The target was an acylphosphatase from Megamonas.

Target sequence: MTDVKRYKAILTGRVQGVGLRFFTMENASKLGLTGWVKNMADGTVHLEVQGEDSVITEFVNIIKKGNFIINVETFDAEEIPVIEEEKAFIIRN

Starting nanobody, numbered sequentially along the chain: QLQLVESGGGLVQAGGSMRLSCAASRNYDLGEMGWHRQAPGKQRELVAKIISIMRVYADSVKGRFTISRDNTKNTVYLQMNSLKVEDTAVYYCAAYSTEDGQLYWGQGTQVTVSS

All structures and binding effects described here, however plausible, were computed rather than measured.

## Round 1: Lys49 and Arg55

With tryptophan in place of the binder's Lys49 and alanine in place of Arg55, predicted affinity decreased sharply. Lys49 had hydrogen-bonded to target Tyr7, while Arg55 had formed a salt bridge with target Asp76 and backbone hydrogen bonds with Phe75 and Ala77. The variant could not be placed reliably, so the starting design remained the current lead.

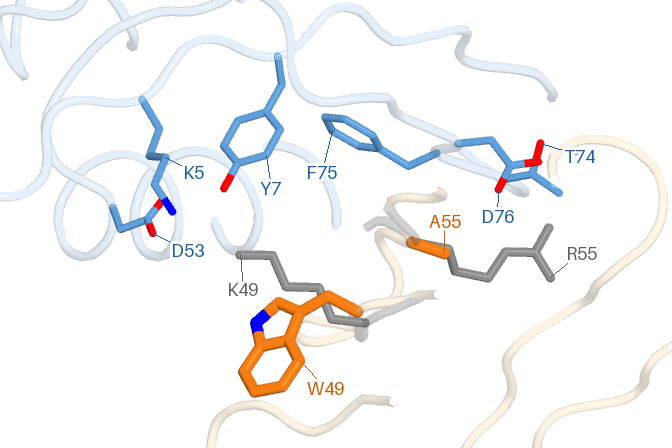
Trp49 and Ala55 overlaid on the earlier pose, with old side chains gray, new ones orange and target residues, including Tyr7 and Asp76, blue. Throughout, dashed lines are the polar contacts of just the one model drawn; the discussion ignores those that don't recur across predictions.

## Round 2: Lys49

Tyrosine in place of Lys49 was predicted to be strongly deleterious. It removed a positive charge near target Lys5, yet left no dependable pose. Lysine's hydrogen bond to target Tyr7 may have outweighed that repulsion.

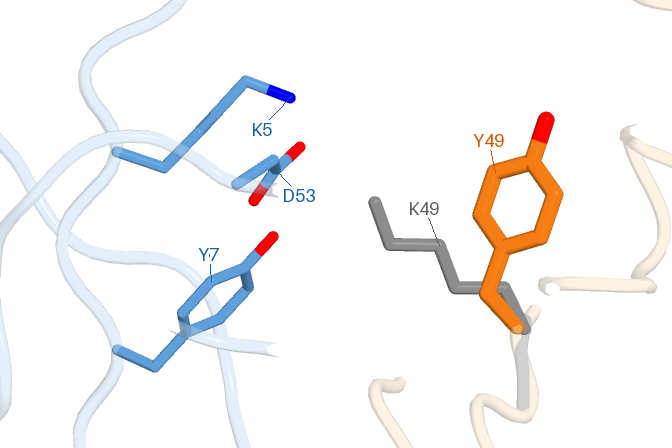
Tyr49 overlaid on the earlier pose, near target Lys5, Tyr7 and Asp53.

## Round 3: Ser52 and Val56

Histidine in place of Ser52 and arginine in place of Val56 made the nanobody far less likely to bind, by the model. Serine had hydrogen-bonded to target Asn61, and valine had rested against target Tyr7 and Ala77. No clear pose emerged, perhaps because the larger side chains crowded the interface.

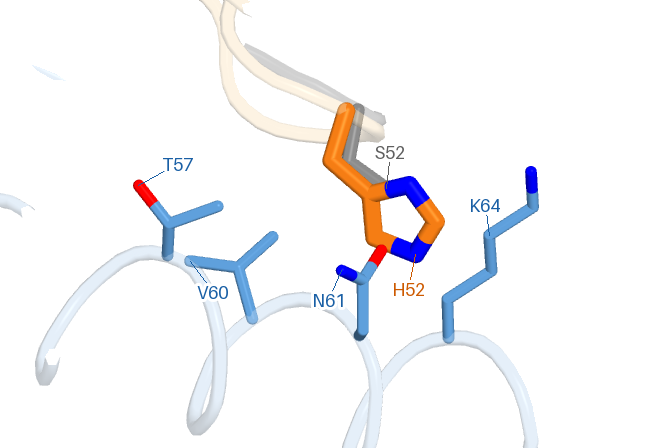
His52 superimposed on the earlier pose, beside target Thr57 and Asn61.

## Round 4: Lys49 and Arg55

Isoleucine in place of Lys49, with leucine in place of Arg55, was expected to hurt badly. Neither hydrocarbon side chain could reproduce the polar contacts with target Tyr7 and Asp76, which may explain why the binder's placement became uncertain.

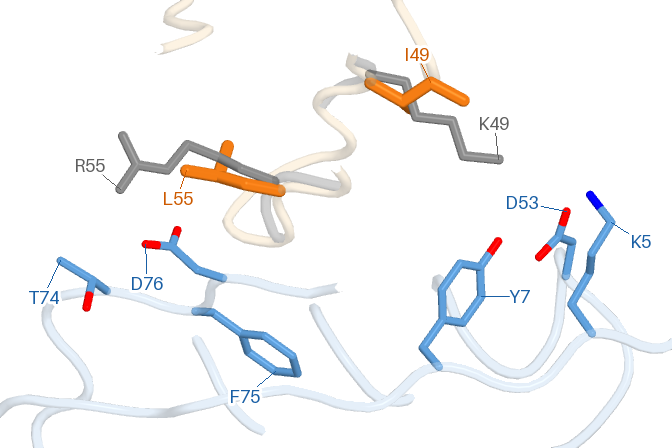
Ile49 and Leu55 on the earlier pose, near target Tyr7 and Asp76.

## Round 5: Val56

With isoleucine in place of Val56, the modelled interface deteriorated. Isoleucine kept valine's contact with target Tyr7 but lost the one with Ala77, suggesting that even one extra carbon fitted poorly.

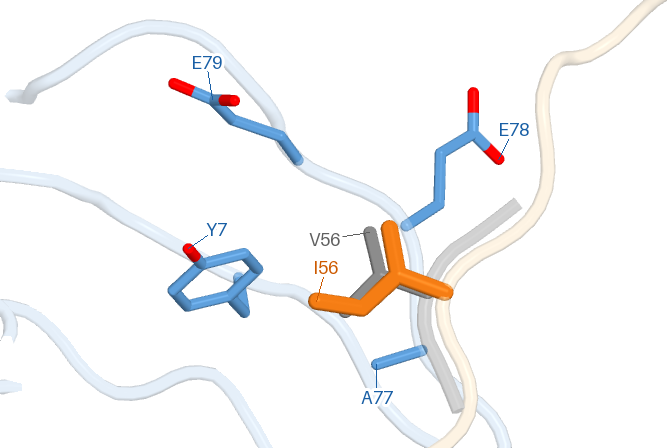
Ile56 among target Tyr7, Ala77 and Glu78.

## Round 6: Val56 and Tyr57

Alanine in place of Val56 and isoleucine in place of Tyr57 greatly decreased predicted affinity. Alanine offered less surface to target Tyr7 and Ala77, and isoleucine may have disturbed the backbone hydrogen bond from position 57 to Ala77. Without a trustworthy pose, the cause stayed open.

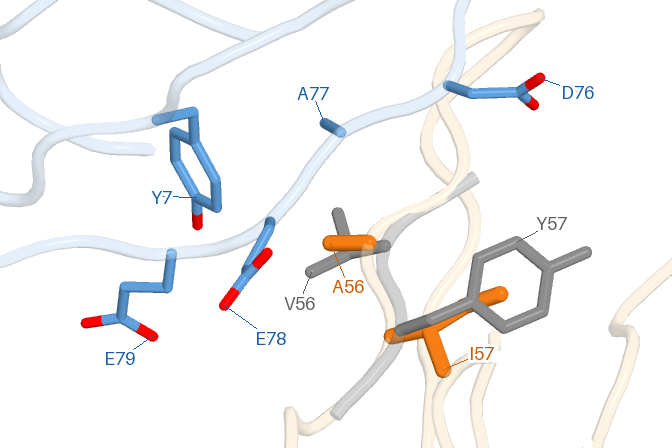
Ala56 and Ile57 with target Tyr7 and Ala77.

## Round 7: Arg55

Serine in place of Arg55 made binding much less likely, by the model. No convincing arrangement was found. Serine could in principle keep the backbone bonds to target Phe75 and Ala77, so arginine's side chain probably mattered, perhaps through its salt bridge to Asp76.

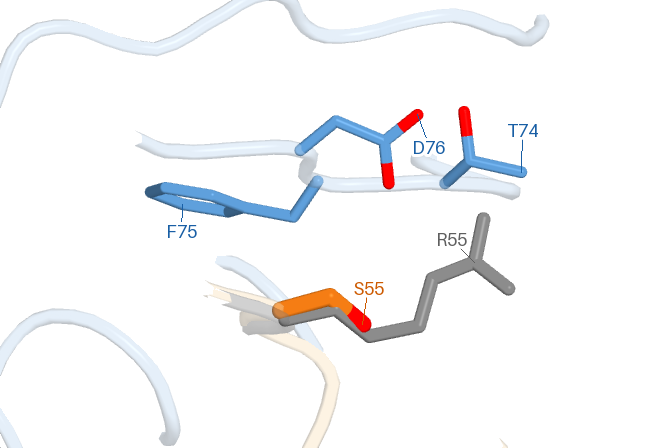
Ser55 with target Thr74, Phe75 and Asp76.

## Round 8: Ser52 and Ile53

Valine in place of Ser52, paired with aspartate in place of Ile53, was predicted to be highly deleterious. Serine had bonded to target Asn61, and isoleucine had packed against target Lys64, Val72 and Phe75. The pose became unreliable, possibly because a charge suited that largely nonpolar patch poorly.

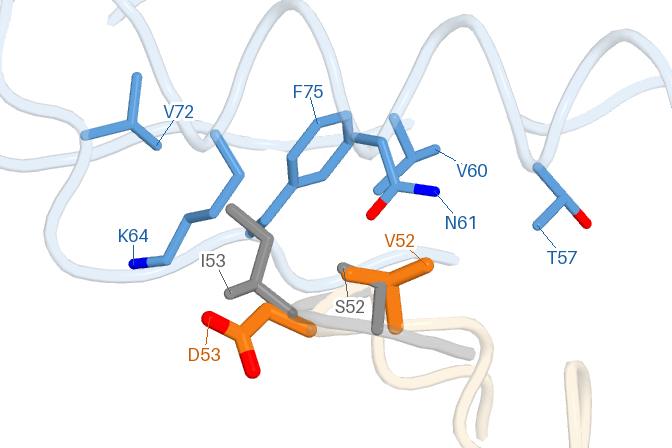
Val52 and Asp53 with target Asn61, Lys64 and Phe75.

## Round 9: Glu32 and Ser52

With isoleucine in place of Glu32 and valine in place of Ser52, the modelled interface improved. Glu32, in the CDR1 loop, had lacked a steady partner, whereas isoleucine packed against target Asp53. Val52, in CDR2, traded serine's hydrogen bond for packing against target Thr57, Val60 and Asn61.

Elsewhere, binder Ile51 reached target Tyr7, and binder Lys49 gained a salt bridge to target Asp53, perhaps helped by the removal of glutamate's negative charge. Neither mutation could be credited alone, and both entered the current lead.

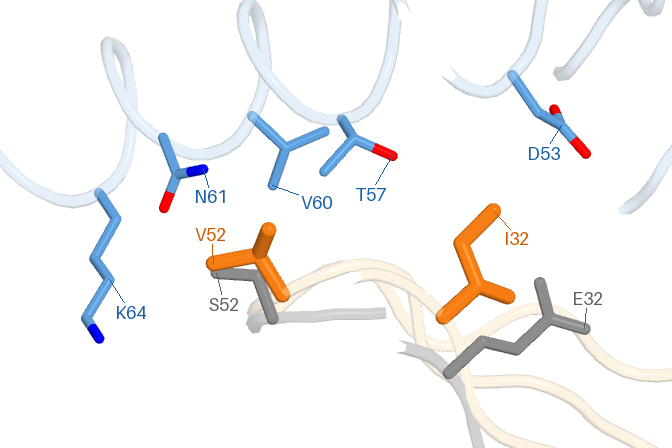
Ile32 and Val52 with target Asp53, Thr57, Val60 and Asn61.

## Round 10: Tyr57

Histidine in place of Tyr57 increased predicted affinity and was carried forward. Both residues made the same backbone hydrogen bond to target Ala77, so the contacts did not explain the gain.

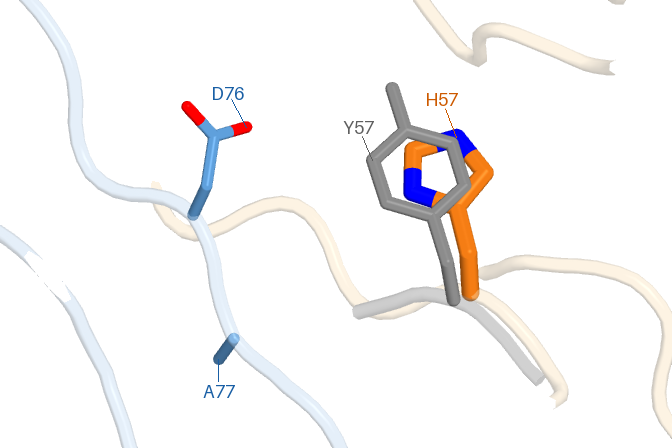
His57 beside target Asp76 and Ala77.

## Round 11: Met54 and His57

Leucine in place of Met54 and asparagine in place of His57 were expected to hurt severely. Methionine had nestled among target Tyr7, Val60, Phe75 and Ala77, while histidine had bonded to Ala77 through its backbone. The variant had no settled pose; branched leucine may have fitted less well than flexible methionine.

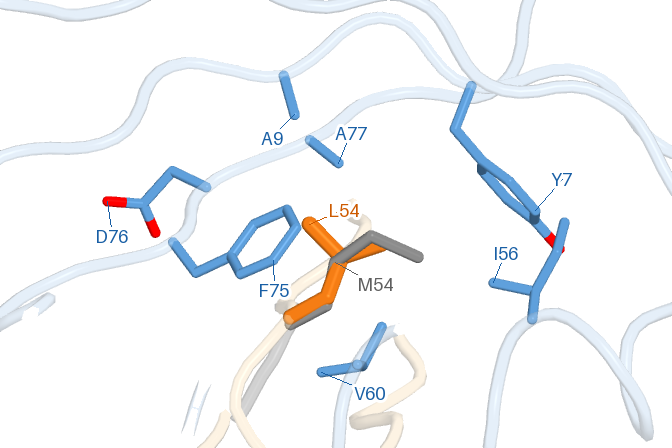
Leu54 overlaid on the earlier pose, among target Tyr7, Val60 and Phe75.

## Round 12: Ile51 and Ile53

With leucine in place of Ile51 and aspartate in place of Ile53, the modelled interface deteriorated greatly. Position 51 left target Tyr7 and Thr57 for Ile56. The new aspartate formed a salt bridge with target Lys64 but lost isoleucine's contact with Phe75.

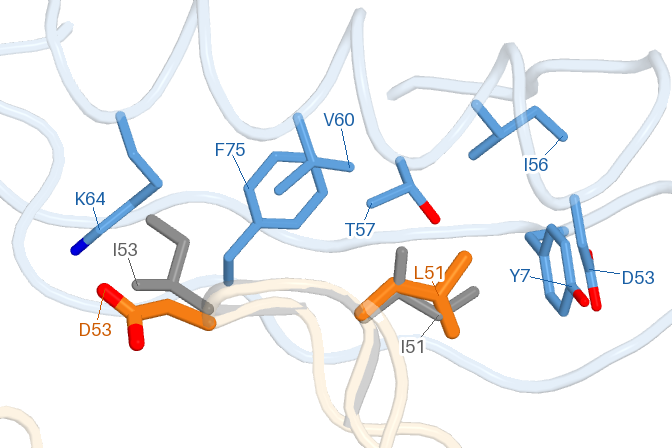
Binder Leu51 and Asp53 with target Tyr7, Ile56, Lys64 and Phe75.

## Round 13: Ile53

On its own, aspartate in place of Ile53 decreased predicted affinity. It again packed against target Lys64 and paired with its charge, but this apparently could not repay the lost hydrophobic contact with Phe75. The milder decline suggested that Leu51 had added to the previous round's damage.

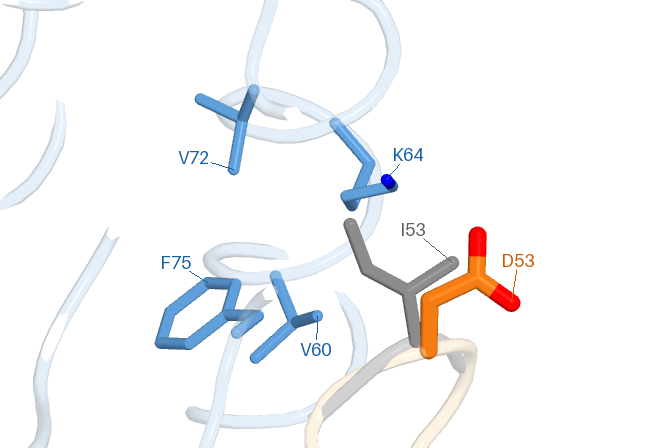
Binder Asp53 with target Lys64 and Phe75.

## Round 14: Leu30 and Leu103

Tyrosine in place of both Leu30 and Leu103 was predicted to be beneficial, and the pair joined the current lead. Neither leucine had touched the target consistently, nor did Tyr30, while Tyr103 in CDR3 only grazed target Asp53. These contacts left the gain largely unexplained.

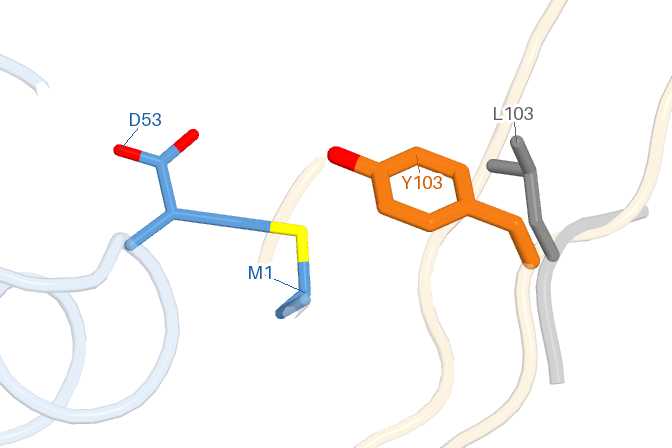
Tyr103 with target Met1 and Asp53.

## Round 15: Ile53 and Val56

Phenylalanine in place of Ile53 and lysine in place of Val56 left the nanobody far less likely to bind, by the model. Isoleucine had lain against target Lys64 and Phe75, and valine against Tyr7, Ala77 and Glu78. Extra bulk at either site might explain why no credible pose appeared.

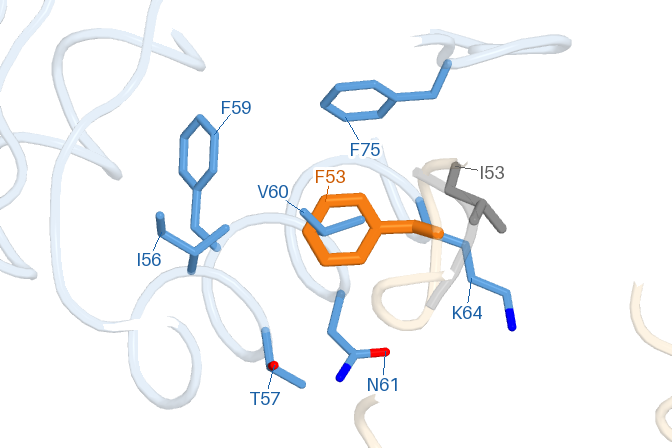
Phe53 superimposed on the earlier pose, near target Val60, Lys64 and Phe75.

## Round 16: Gly31 and Tyr103

Arginine in place of Gly31, with phenylalanine in place of Tyr103, was expected to hurt. Arginine packed against target Thr57, which glycine had only brushed, while Phe103 lost the faint contact with target Asp53. Binder Ile32, Ile51 and Val52 also lost their packing against target Asp53, Tyr7 and Thr57, respectively, so the new contact may have come at its neighbours' expense.

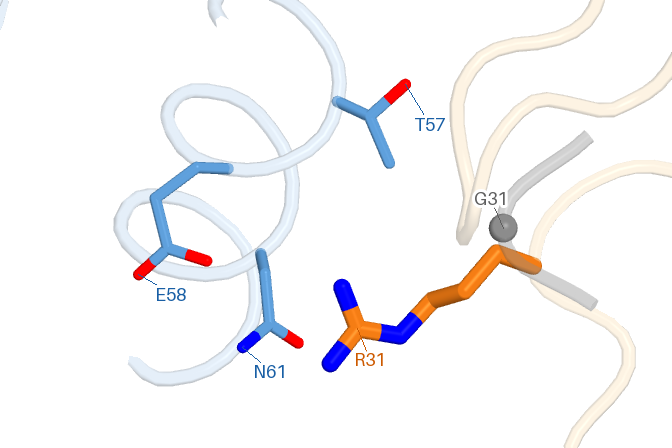
Arg31 with target Thr57, Glu58 and Asn61.

## Round 17: Ile32 and Lys49

Leucine in place of Ile32 and valine in place of Lys49 sent predicted affinity steeply down. Both original residues had contacted target Asp53, and lysine had also engaged Tyr7. The pose became uncertain, plausibly because valine could supply neither lysine's salt bridge nor its hydrogen bond.

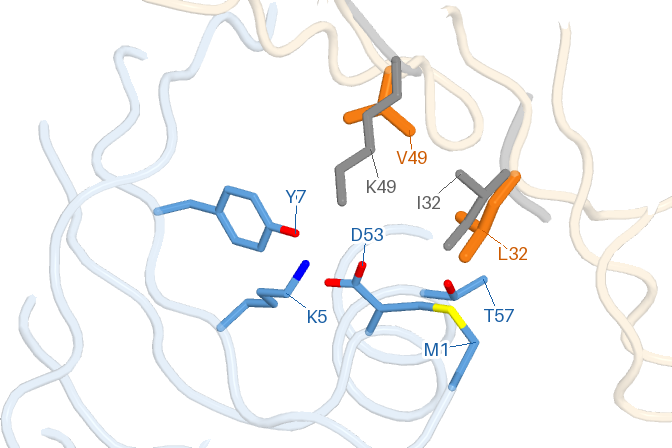
Leu32 and Val49 on the earlier pose, near target Tyr7 and Asp53.

## Round 18: Ile53 and Met54

Asparagine in place of Ile53 and leucine in place of Met54 were predicted to be very deleterious. Both original side chains had packed against target Phe75 and nearby residues. No reliable pose remained, perhaps because this hydrophobic cluster became more polar and changed shape.

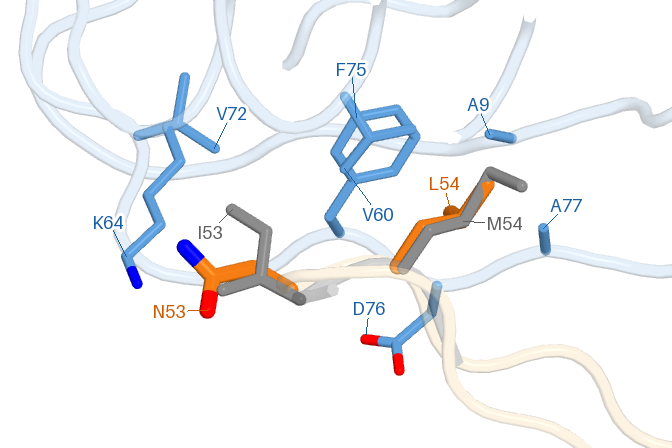
Asn53 and Leu54 overlaid on the earlier pose, near target Val60 and Phe75.

## What the predictions favored

The best design came from round 14 and was far more likely to bind than the start, by the model. It carried Tyr30, Ile32, Val52, His57 and Tyr103, and its interface was predicted with confidence.

Final sequence: QLQLVESGGGLVQAGGSMRLSCAASRNYDYGIMGWHRQAPGKQRELVAKIIVIMRVHADSVKGRFTISRDNTKNTVYLQMNSLKVEDTAVYYCAAYSTEDGQYYWGQGTQVTVSS

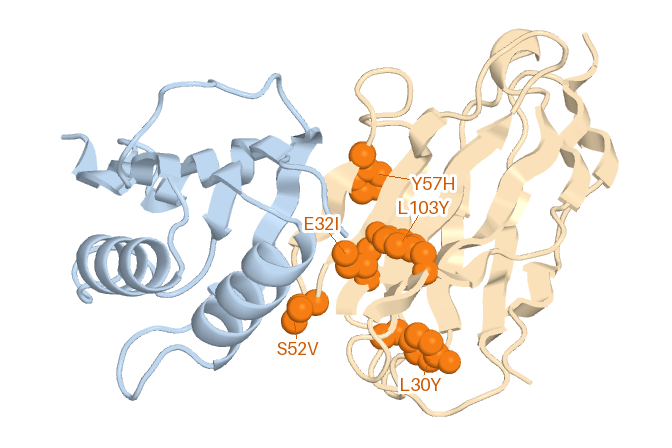
The final complex, with the target pale blue, the binder pale orange and the mutated side chains as orange spheres.

The predictions favored an interface carried by CDR2, with the backbone of binder Arg55 and His57 bonded to the target strand at Phe75 and Ala77. Around it they preferred closely fitting hydrophobic side chains: Ile51, Val52, Ile53, Met54 and Val56, covering target Tyr7, that strand and the helix from Thr57 to Lys64. Binder Ile32 added packing against target Asp53.

They also favored lysine at 49, reaching target Tyr7 and Asp53, and arginine at 55, although its salt bridge was absent from the final model. Framework Lys62 paired with target Glu78 but was never varied. The changes to avoid, by the model, were replacing Lys49 or Arg55, resizing Val56, trading Ile53's packing for a salt bridge and, less certainly, putting leucine at 51 or 54.